Q: What is the target?

A: A DUF7660 domain-containing protein from Enterobacter, possibly just one domain of it.

Target sequence: MNTKGINTRDDFIKFLENLSSNSRNNLSEWESKDLPSYFESMASWVEDMDGYYLNQKLPVPENVNWTFIADILMAARVYE

Q: And the site? The starting binder is an 82-residue minibinder with this sequence: SEAMIRKFGRNAVRKAVDAVISKRRKGASREEIRAAVEKGIRAAKRQKKYWLKVYTEPEDQRIVEEAFEEAAAFLRRLLEAV

A model of the two together, with the target as the first chain:
């Protein structure tokens, strides 16, 4: 799964459906095993996220968008 | 790039220290406080693994290793003190 091309509401809906399936079928690959841990991981990554975007020569998001939300959800699986 | 990476390490330490302070204020047991430090050490290891995948240049990877080695060392000393 990647977040490239998640630009619309419909893209994001499909992304969430895939993420749900991934969490059921591949939970062993997730470091965040429960909702509290997942939310903590989201907060931690958002604090540090500038490094992710700047390293890729991408603008750091100033506003919420579908790709940005997807980035948070993907990172939170493994970041803490 | 160097300044940003070193900030990740400092943030990892700060989050663990804040958790310990919060637990002490709430009267947490010595074992609960030690568990919070151990969680911080595990979090630092996960963050290091994450940033080694993001930063692929050897110089950046060396800085990631150094920053998180420093963070882990600090947290291990904190664990000994609690």
């Amino acid at each position: 799964m990647n977040t490239k091309g998640i630009n619309t509401r419909d893209d994001f809906i499909k992304f969430l459906e895939n993420l749900s399936s991934n969490s059921r079928n591949n939970l062993s690959e997730w470091e965040s095993k429960d909702l509290p841990s997942y939310f903590e991981s989201m907060a931690s990554w958002v604090e540090d996220m500038d490094g992710y975007y700047l390293n890729q020569k991408l603008p750091v998001p100033e506003n919420v968008n579908w790709t940005f939300i997807a980035d948070i959800l993907m990172a939170a699986r493994v970041y803490e | 790039s160097e300044a940003m990476i070193r900030k990740f390490g400092r943030n990892a330490v700060r989050k663990a220290v804040d958790a310990v302070i919060s637990k002490r204020r709430k009267g947490a047991s010595r074992e609960e406080i030690r568990a919070a430090v151990e969680k911080g050490i595990r979090a630092a290891k996960r963050q290091k693994k994450y940033w080694l995948k993001v930063y692929t240049e050897p110089e950046d990877q060396r800085i990631v290793e150094e920053a998180f080695e420093e963070a882990a060392a600090f947290l291990r000393r904190l664990l000994e003190a609690v």

A: The site is mostly helical. It includes the target's acidic Glu40, Glu47 and Asp48, its aromatic Trp45 and Tyr52, and the loop residues Glu31, Tyr79 and Glu80. None of these binders has been made or tested, so all structures and binding effects are computed.

Q: Each mutant is built on the incumbent, the best binder so far. True or false: with phenylalanine 8 to leucine and arginine 46 to glutamine, binding stays about equal.

A: False; predicted binding improves, and this mutant becomes the incumbent. Leu8, in the binder's first helix, rests against target Asp48 as phenylalanine did. Gln46, in the second helix, gives up salt bridges to target Glu31 and Glu80 but still touches Glu80. Binder Met4 gains contact with target Leu54, and binder Lys15 a hydrogen bond to the backbone of target Ser44. Neither substitution can be credited alone.

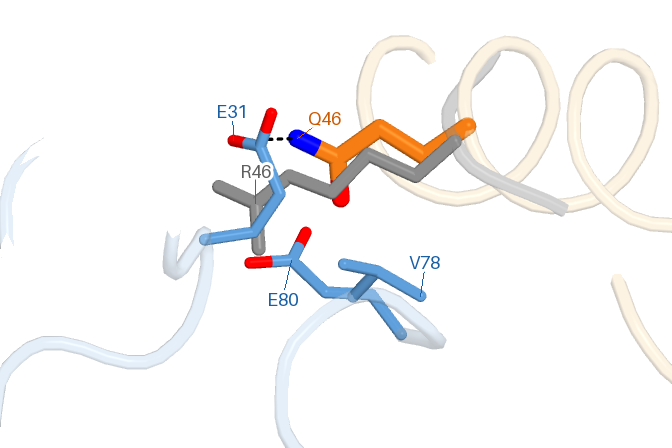
Arginine 46 to glutamine near target Glu31, Val78 and Glu80, with the old side chain gray, the new one orange and target residues blue. Dashes in these pictures mark polar contacts in a single prediction; a bond that most other predictions lack is treated as absent in the text.

Q: Do leucine 8 to arginine and lysine 39 to isoleucine improve recognition?

A: No, predicted recognition is far worse, and no reliable binding arrangement emerges. Leu8 lay against target Asp48, and Lys39 paired with target Glu40. Isoleucine cannot form that salt bridge and arginine may fit poorly, but the cause is unresolved.

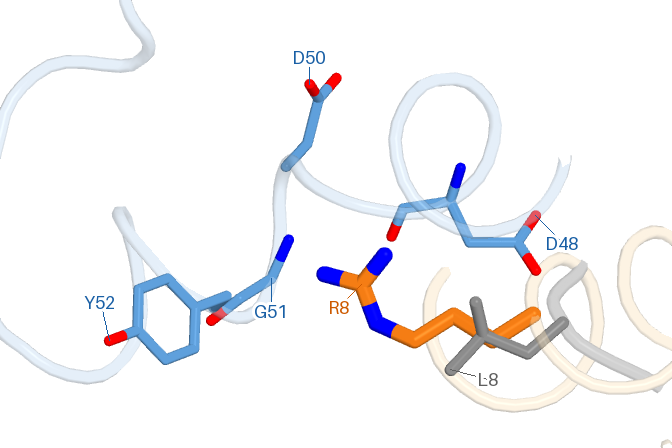
Leucine 8 to arginine, overlaid on the incumbent's pose, with target Asp48, Asp50, Gly51 and Tyr52.

Q: How does the mutant with asparagine 11 to glutamate and glutamine 47 to glutamate bind?

A: Far more weakly, by prediction, with no trustworthy placement on the target. Asn11 hydrogen-bonded to target Asp48, and Gln47 to the backbone of target Glu80. Both substitutions bring negative charge toward acidic residues, so repulsion is plausible.

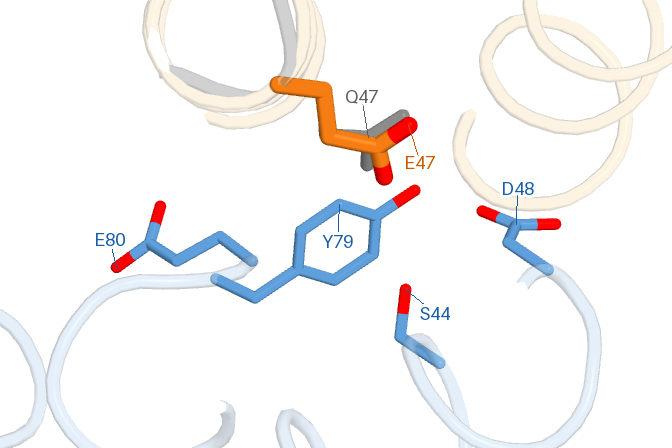
Glutamine 47 to glutamate, overlaid on the incumbent's pose, with target Ser44, Asp48, Tyr79 and Glu80.

Q: With leucine 8 to aspartate, is binding tightened or loosened?

A: Loosened, in the model. The side chain still meets target Asp48, but now sets one negative charge beside another, which probably explains the loss.

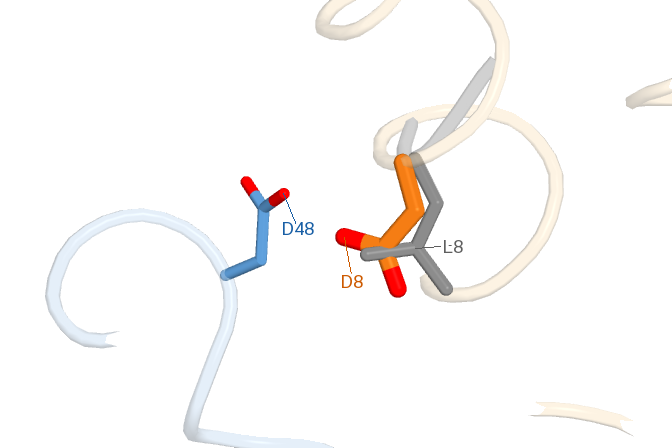
Leucine 8 to aspartate beside target Asp48.

Q: True or false: glutamine 47 to tyrosine leaves binding about equal.

A: False; predicted binding is worse. Tyrosine keeps glutamine's contacts with target Tyr79 and Glu80, including the backbone hydrogen bond. However, binder Lys15 loses a hydrogen bond to target Ser44, and binder Ala43 loses touch with target Glu80. The bulky ring may disturb its neighbors.

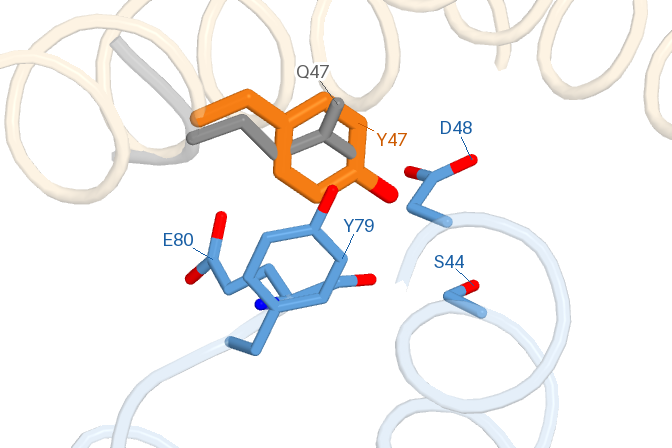
Glutamine 47 to tyrosine, with target Ser44, Asp48, Tyr79 and Glu80.

Q: Does lysine 15 to arginine improve recognition?

A: Yes, predicted recognition improves, making this the incumbent. Lysine, on the first helix, formed a salt bridge with target Asp48. Arginine bridges both Glu47 and Asp48 and still hydrogen-bonds to target Ser44, though no longer to its backbone. Its broad guanidinium group seems suited to spanning adjacent acids. Binder Asn11 also gains contact with target Glu47, and binder Tyr50 with target Val78.

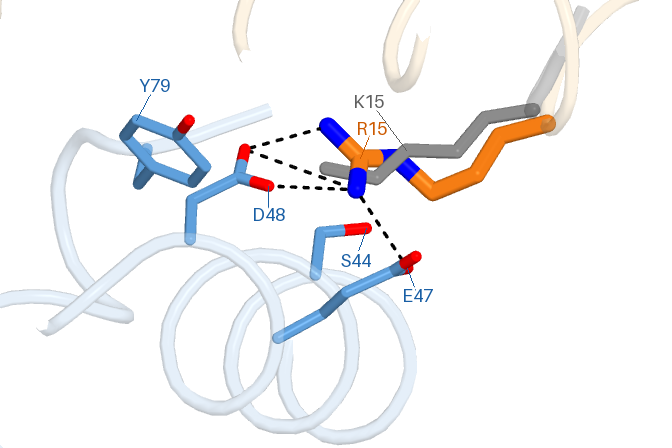
Lysine 15 to arginine, with target Ser44, Glu47, Asp48 and Tyr79.

Q: Describe binding with glutamate 38 to arginine and glutamine 47 to alanine.

A: It is predicted to be weaker than the incumbent's. Position 38 makes no lasting target contact in either form. Ala47 still touches target Tyr79 but loses the packing and hydrogen bond to Glu80. That makes alanine the likelier cause, though the pair is not separated.

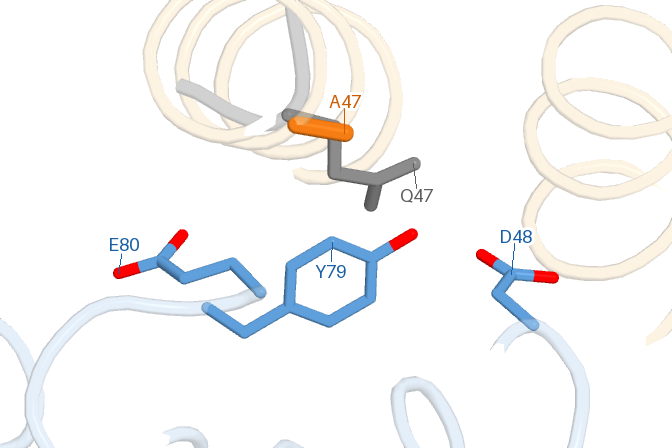
Glutamine 47 to alanine, with target Asp48, Tyr79 and Glu80.

Q: Does valine 54 to tyrosine tighten or loosen binding?

A: It loosens predicted binding greatly. Valine, late in the second helix, nestles against target Tyr52 and Asn55. Tyrosine keeps the Tyr52 contact and a backbone hydrogen bond to Asn55, but no longer packs against Asn55. The binder shifts, separating its Trp51 from target Asp48 and its Met4 from target Leu54. The ring is probably too large.

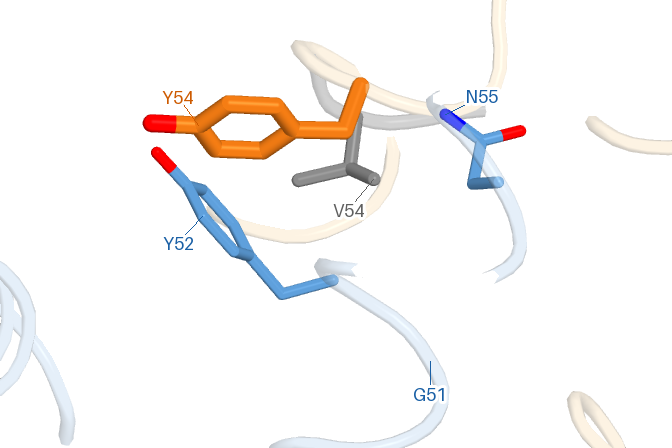
Valine 54 to tyrosine, with target Gly51, Tyr52 and Asn55.

Q: True or false: arginine 14 to histidine with tyrosine 50 to leucine binds about as well as the incumbent.

A: False; predicted binding is far worse, and the complex cannot be placed with confidence. Arg14 paired with target Glu47, while Tyr50 hydrogen-bonded to target Trp45 and lay against Trp45, Val78 and Tyr79. Histidine is mostly uncharged and leucine lacks both ring and hydroxyl, so either could be responsible.

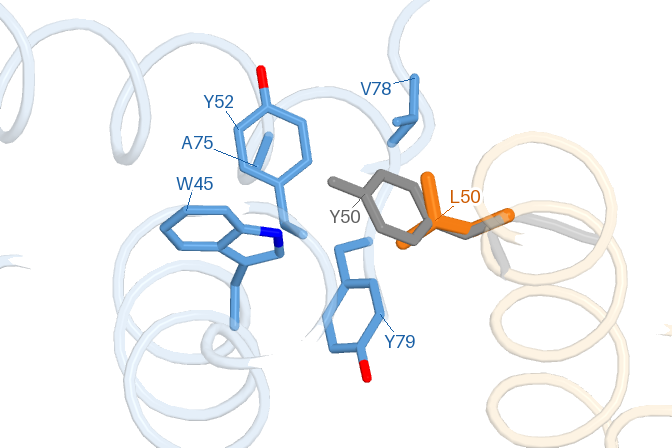
Tyrosine 50 to leucine, overlaid on the incumbent's pose, with target Trp45, Tyr52, Ala75, Val78 and Tyr79.

Q: Do arginine 14 to threonine and arginine 15 to histidine improve recognition?

A: No, computed recognition worsens sharply. Thr14 has no steady target contact, and His15 offers only a hydrogen bond to target Glu47. The arginines' salt bridges to target Glu47 and Asp48 are gone, as is the bond to Ser44. This acidic patch appears to need long, positive side chains.

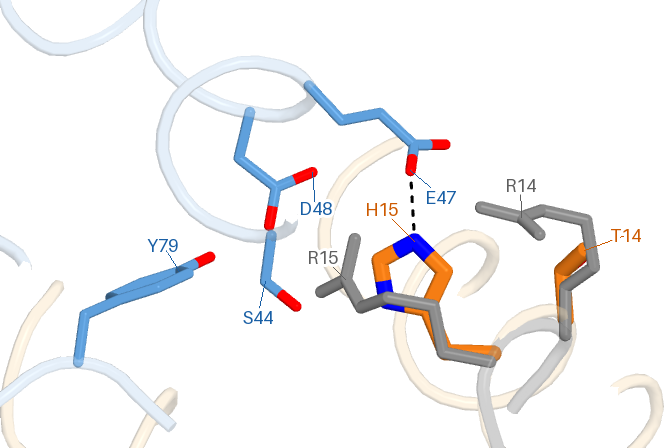
Arginine 14 to threonine and arginine 15 to histidine, with target Ser44, Glu47, Asp48 and Tyr79.

Q: How does the tyrosine 55 to glutamate mutant bind?

A: More weakly than the incumbent, by prediction. Tyrosine, in a binder loop, leans on target Asn55, whereas glutamate only grazes it. Losing the ring's broad surface is the likely cost.

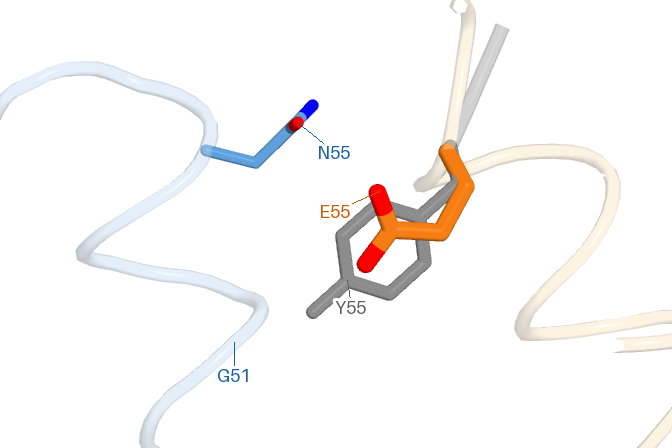
Tyrosine 55 to glutamate, with target Gly51 and Asn55.

Q: With tyrosine 50 to phenylalanine and tyrosine 55 to methionine, is binding tightened or loosened?

A: Much loosened, in the model. Phe50 still sits against target Trp45, Val78 and Tyr79, and Met55 against target Asn55. The clear loss is the hydrogen bond from Tyr50 to Trp45. That points to the hydroxyl, although methionine may share the blame.

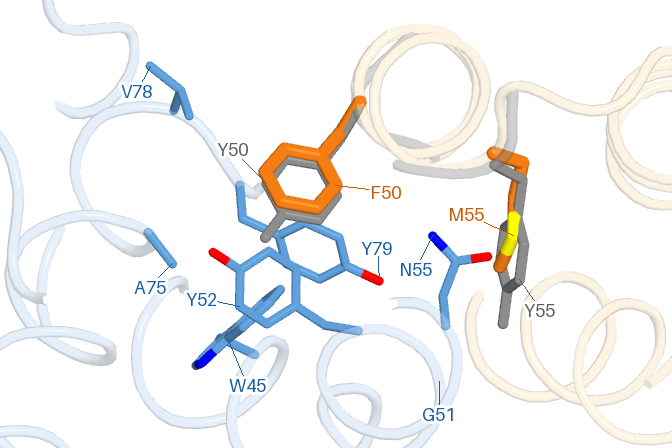
Tyrosine 50 to phenylalanine and tyrosine 55 to methionine, with target Trp45, Gly51, Tyr52, Asn55, Ala75, Val78 and Tyr79.

Q: True or false: leucine 8 to tyrosine with arginine 15 to lysine leaves binding about equal.

A: False; predicted binding is far worse. Tyr8 keeps contact with target Asp48 and adds a hydrogen bond to the backbone of target Gly51. Lys15 loses the salt bridge to target Glu47, and binder Tyr50 parts from target Val78. This fits the earlier preference for arginine, though tyrosine may also contribute.

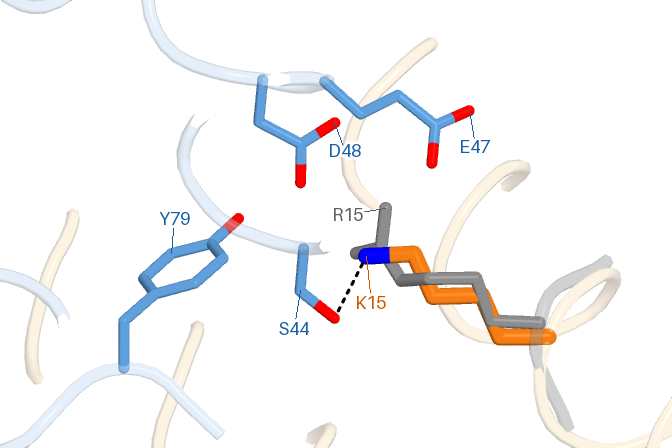
Arginine 15 to lysine, with target Ser44, Glu47, Asp48 and Tyr79.

Q: Does tyrosine 55 to lysine improve recognition?

A: No, modelled recognition worsens. Lysine merely brushes target Gly51 and Asn55, and binder Asn11 loses contact with target Glu47. Since both charges fare worse here, the ring's packing seems to be what matters.

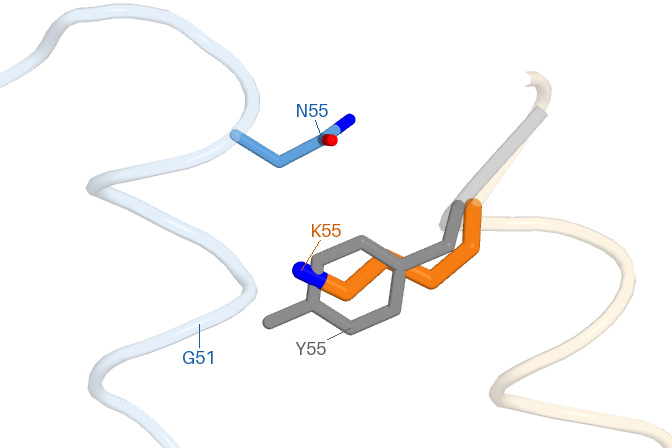
Tyrosine 55 to lysine, with target Gly51 and Asn55.

Q: Describe binding with asparagine 11 to aspartate.

A: It is expected to be weaker. Asparagine touches target Glu47 and hydrogen-bonds to target Asp48. Aspartate has a similar shape but loses the donor group and puts negative charge near both acids, which probably repel it.

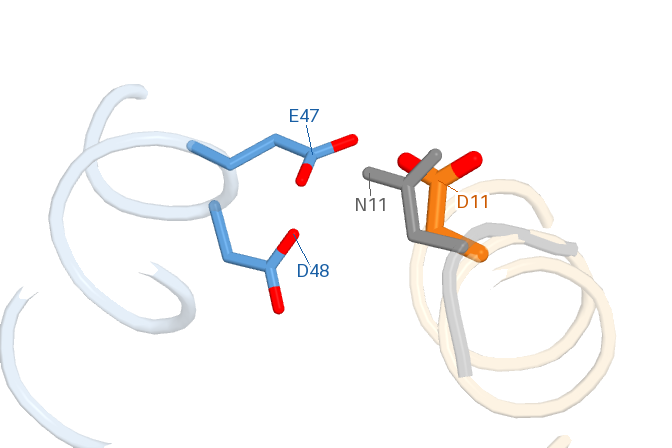
Asparagine 11 to aspartate, with target Glu47 and Asp48.

Q: Do lysine 39 to threonine and glutamine 46 to isoleucine tighten or loosen binding?

A: Seemingly neither; the prediction is about the same, and the incumbent stays. Thr39 loses the salt bridge to target Glu40, while Ile46 adds target Glu31 and Tyr79 to the existing Glu80 contact. The effects may cancel, or both may be small.

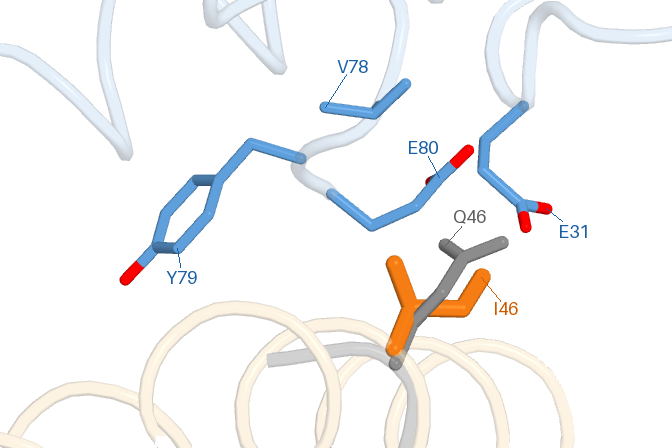
Glutamine 46 to isoleucine, with target Glu31, Val78, Tyr79 and Glu80.

Q: True or false: glutamine 46 to valine with tryptophan 51 to histidine leaves binding about equal.

A: True, by prediction, so the incumbent stays. Val46 likewise reaches target Glu31, Tyr79 and Glu80. His51 keeps tryptophan's packing and hydrogen bond to target Tyr79 but loses Asp48, Gly51 and Tyr52. Binder Val54 trades its hold on target Tyr52 and its backbone bond to Asn55 for contact with Gly51. The contacts do not explain why these losses cost so little.

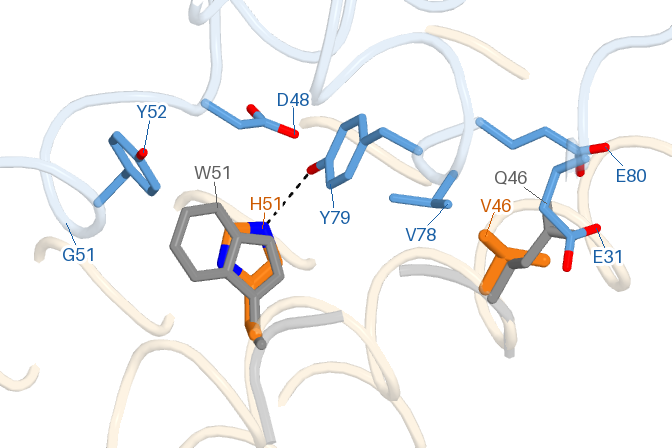
Glutamine 46 to valine and tryptophan 51 to histidine, with target Glu31, Asp48, Gly51, Tyr52, Val78, Tyr79 and Glu80.

Q: Which design is best overall?

A: The one carrying phenylalanine 8 to leucine, lysine 15 to arginine and arginine 46 to glutamine. It is predicted to bind far better than the starting design, with a confidently modelled interface.

Final sequence: SEAMIRKLGRNAVRRAVDAVISKRRKGASREEIRAAVEKGIRAAKQQKKYWLKVYTEPEDQRIVEEAFEEAAAFLRRLLEAV

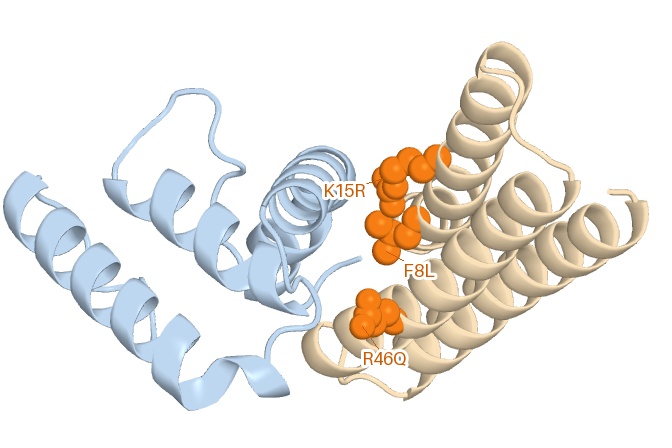
The final complex, with the target pale blue, the binder pale orange and side chains that differ from the start as orange spheres.

Q: What does this target want from a binder?

A: On the first helix, the predictions favor Arg14 and Arg15 facing target Glu47 and Asp48, with neutral Asn11 and Leu8 alongside. On the second, they favor Gln47 against target Tyr79 and Glu80, Tyr50 bonding to target Trp45, and compact Val54 against target Tyr52 and Asn55, followed by aromatic Tyr55 in the loop. The evidence for Arg14 and Tyr50 comes only from paired substitutions, as does the apparent tolerance at binder positions 39, 46 and 51. The predictions discourage acids at binder positions 8 and 11, bulky rings at 47 and 54, and either charge at 55.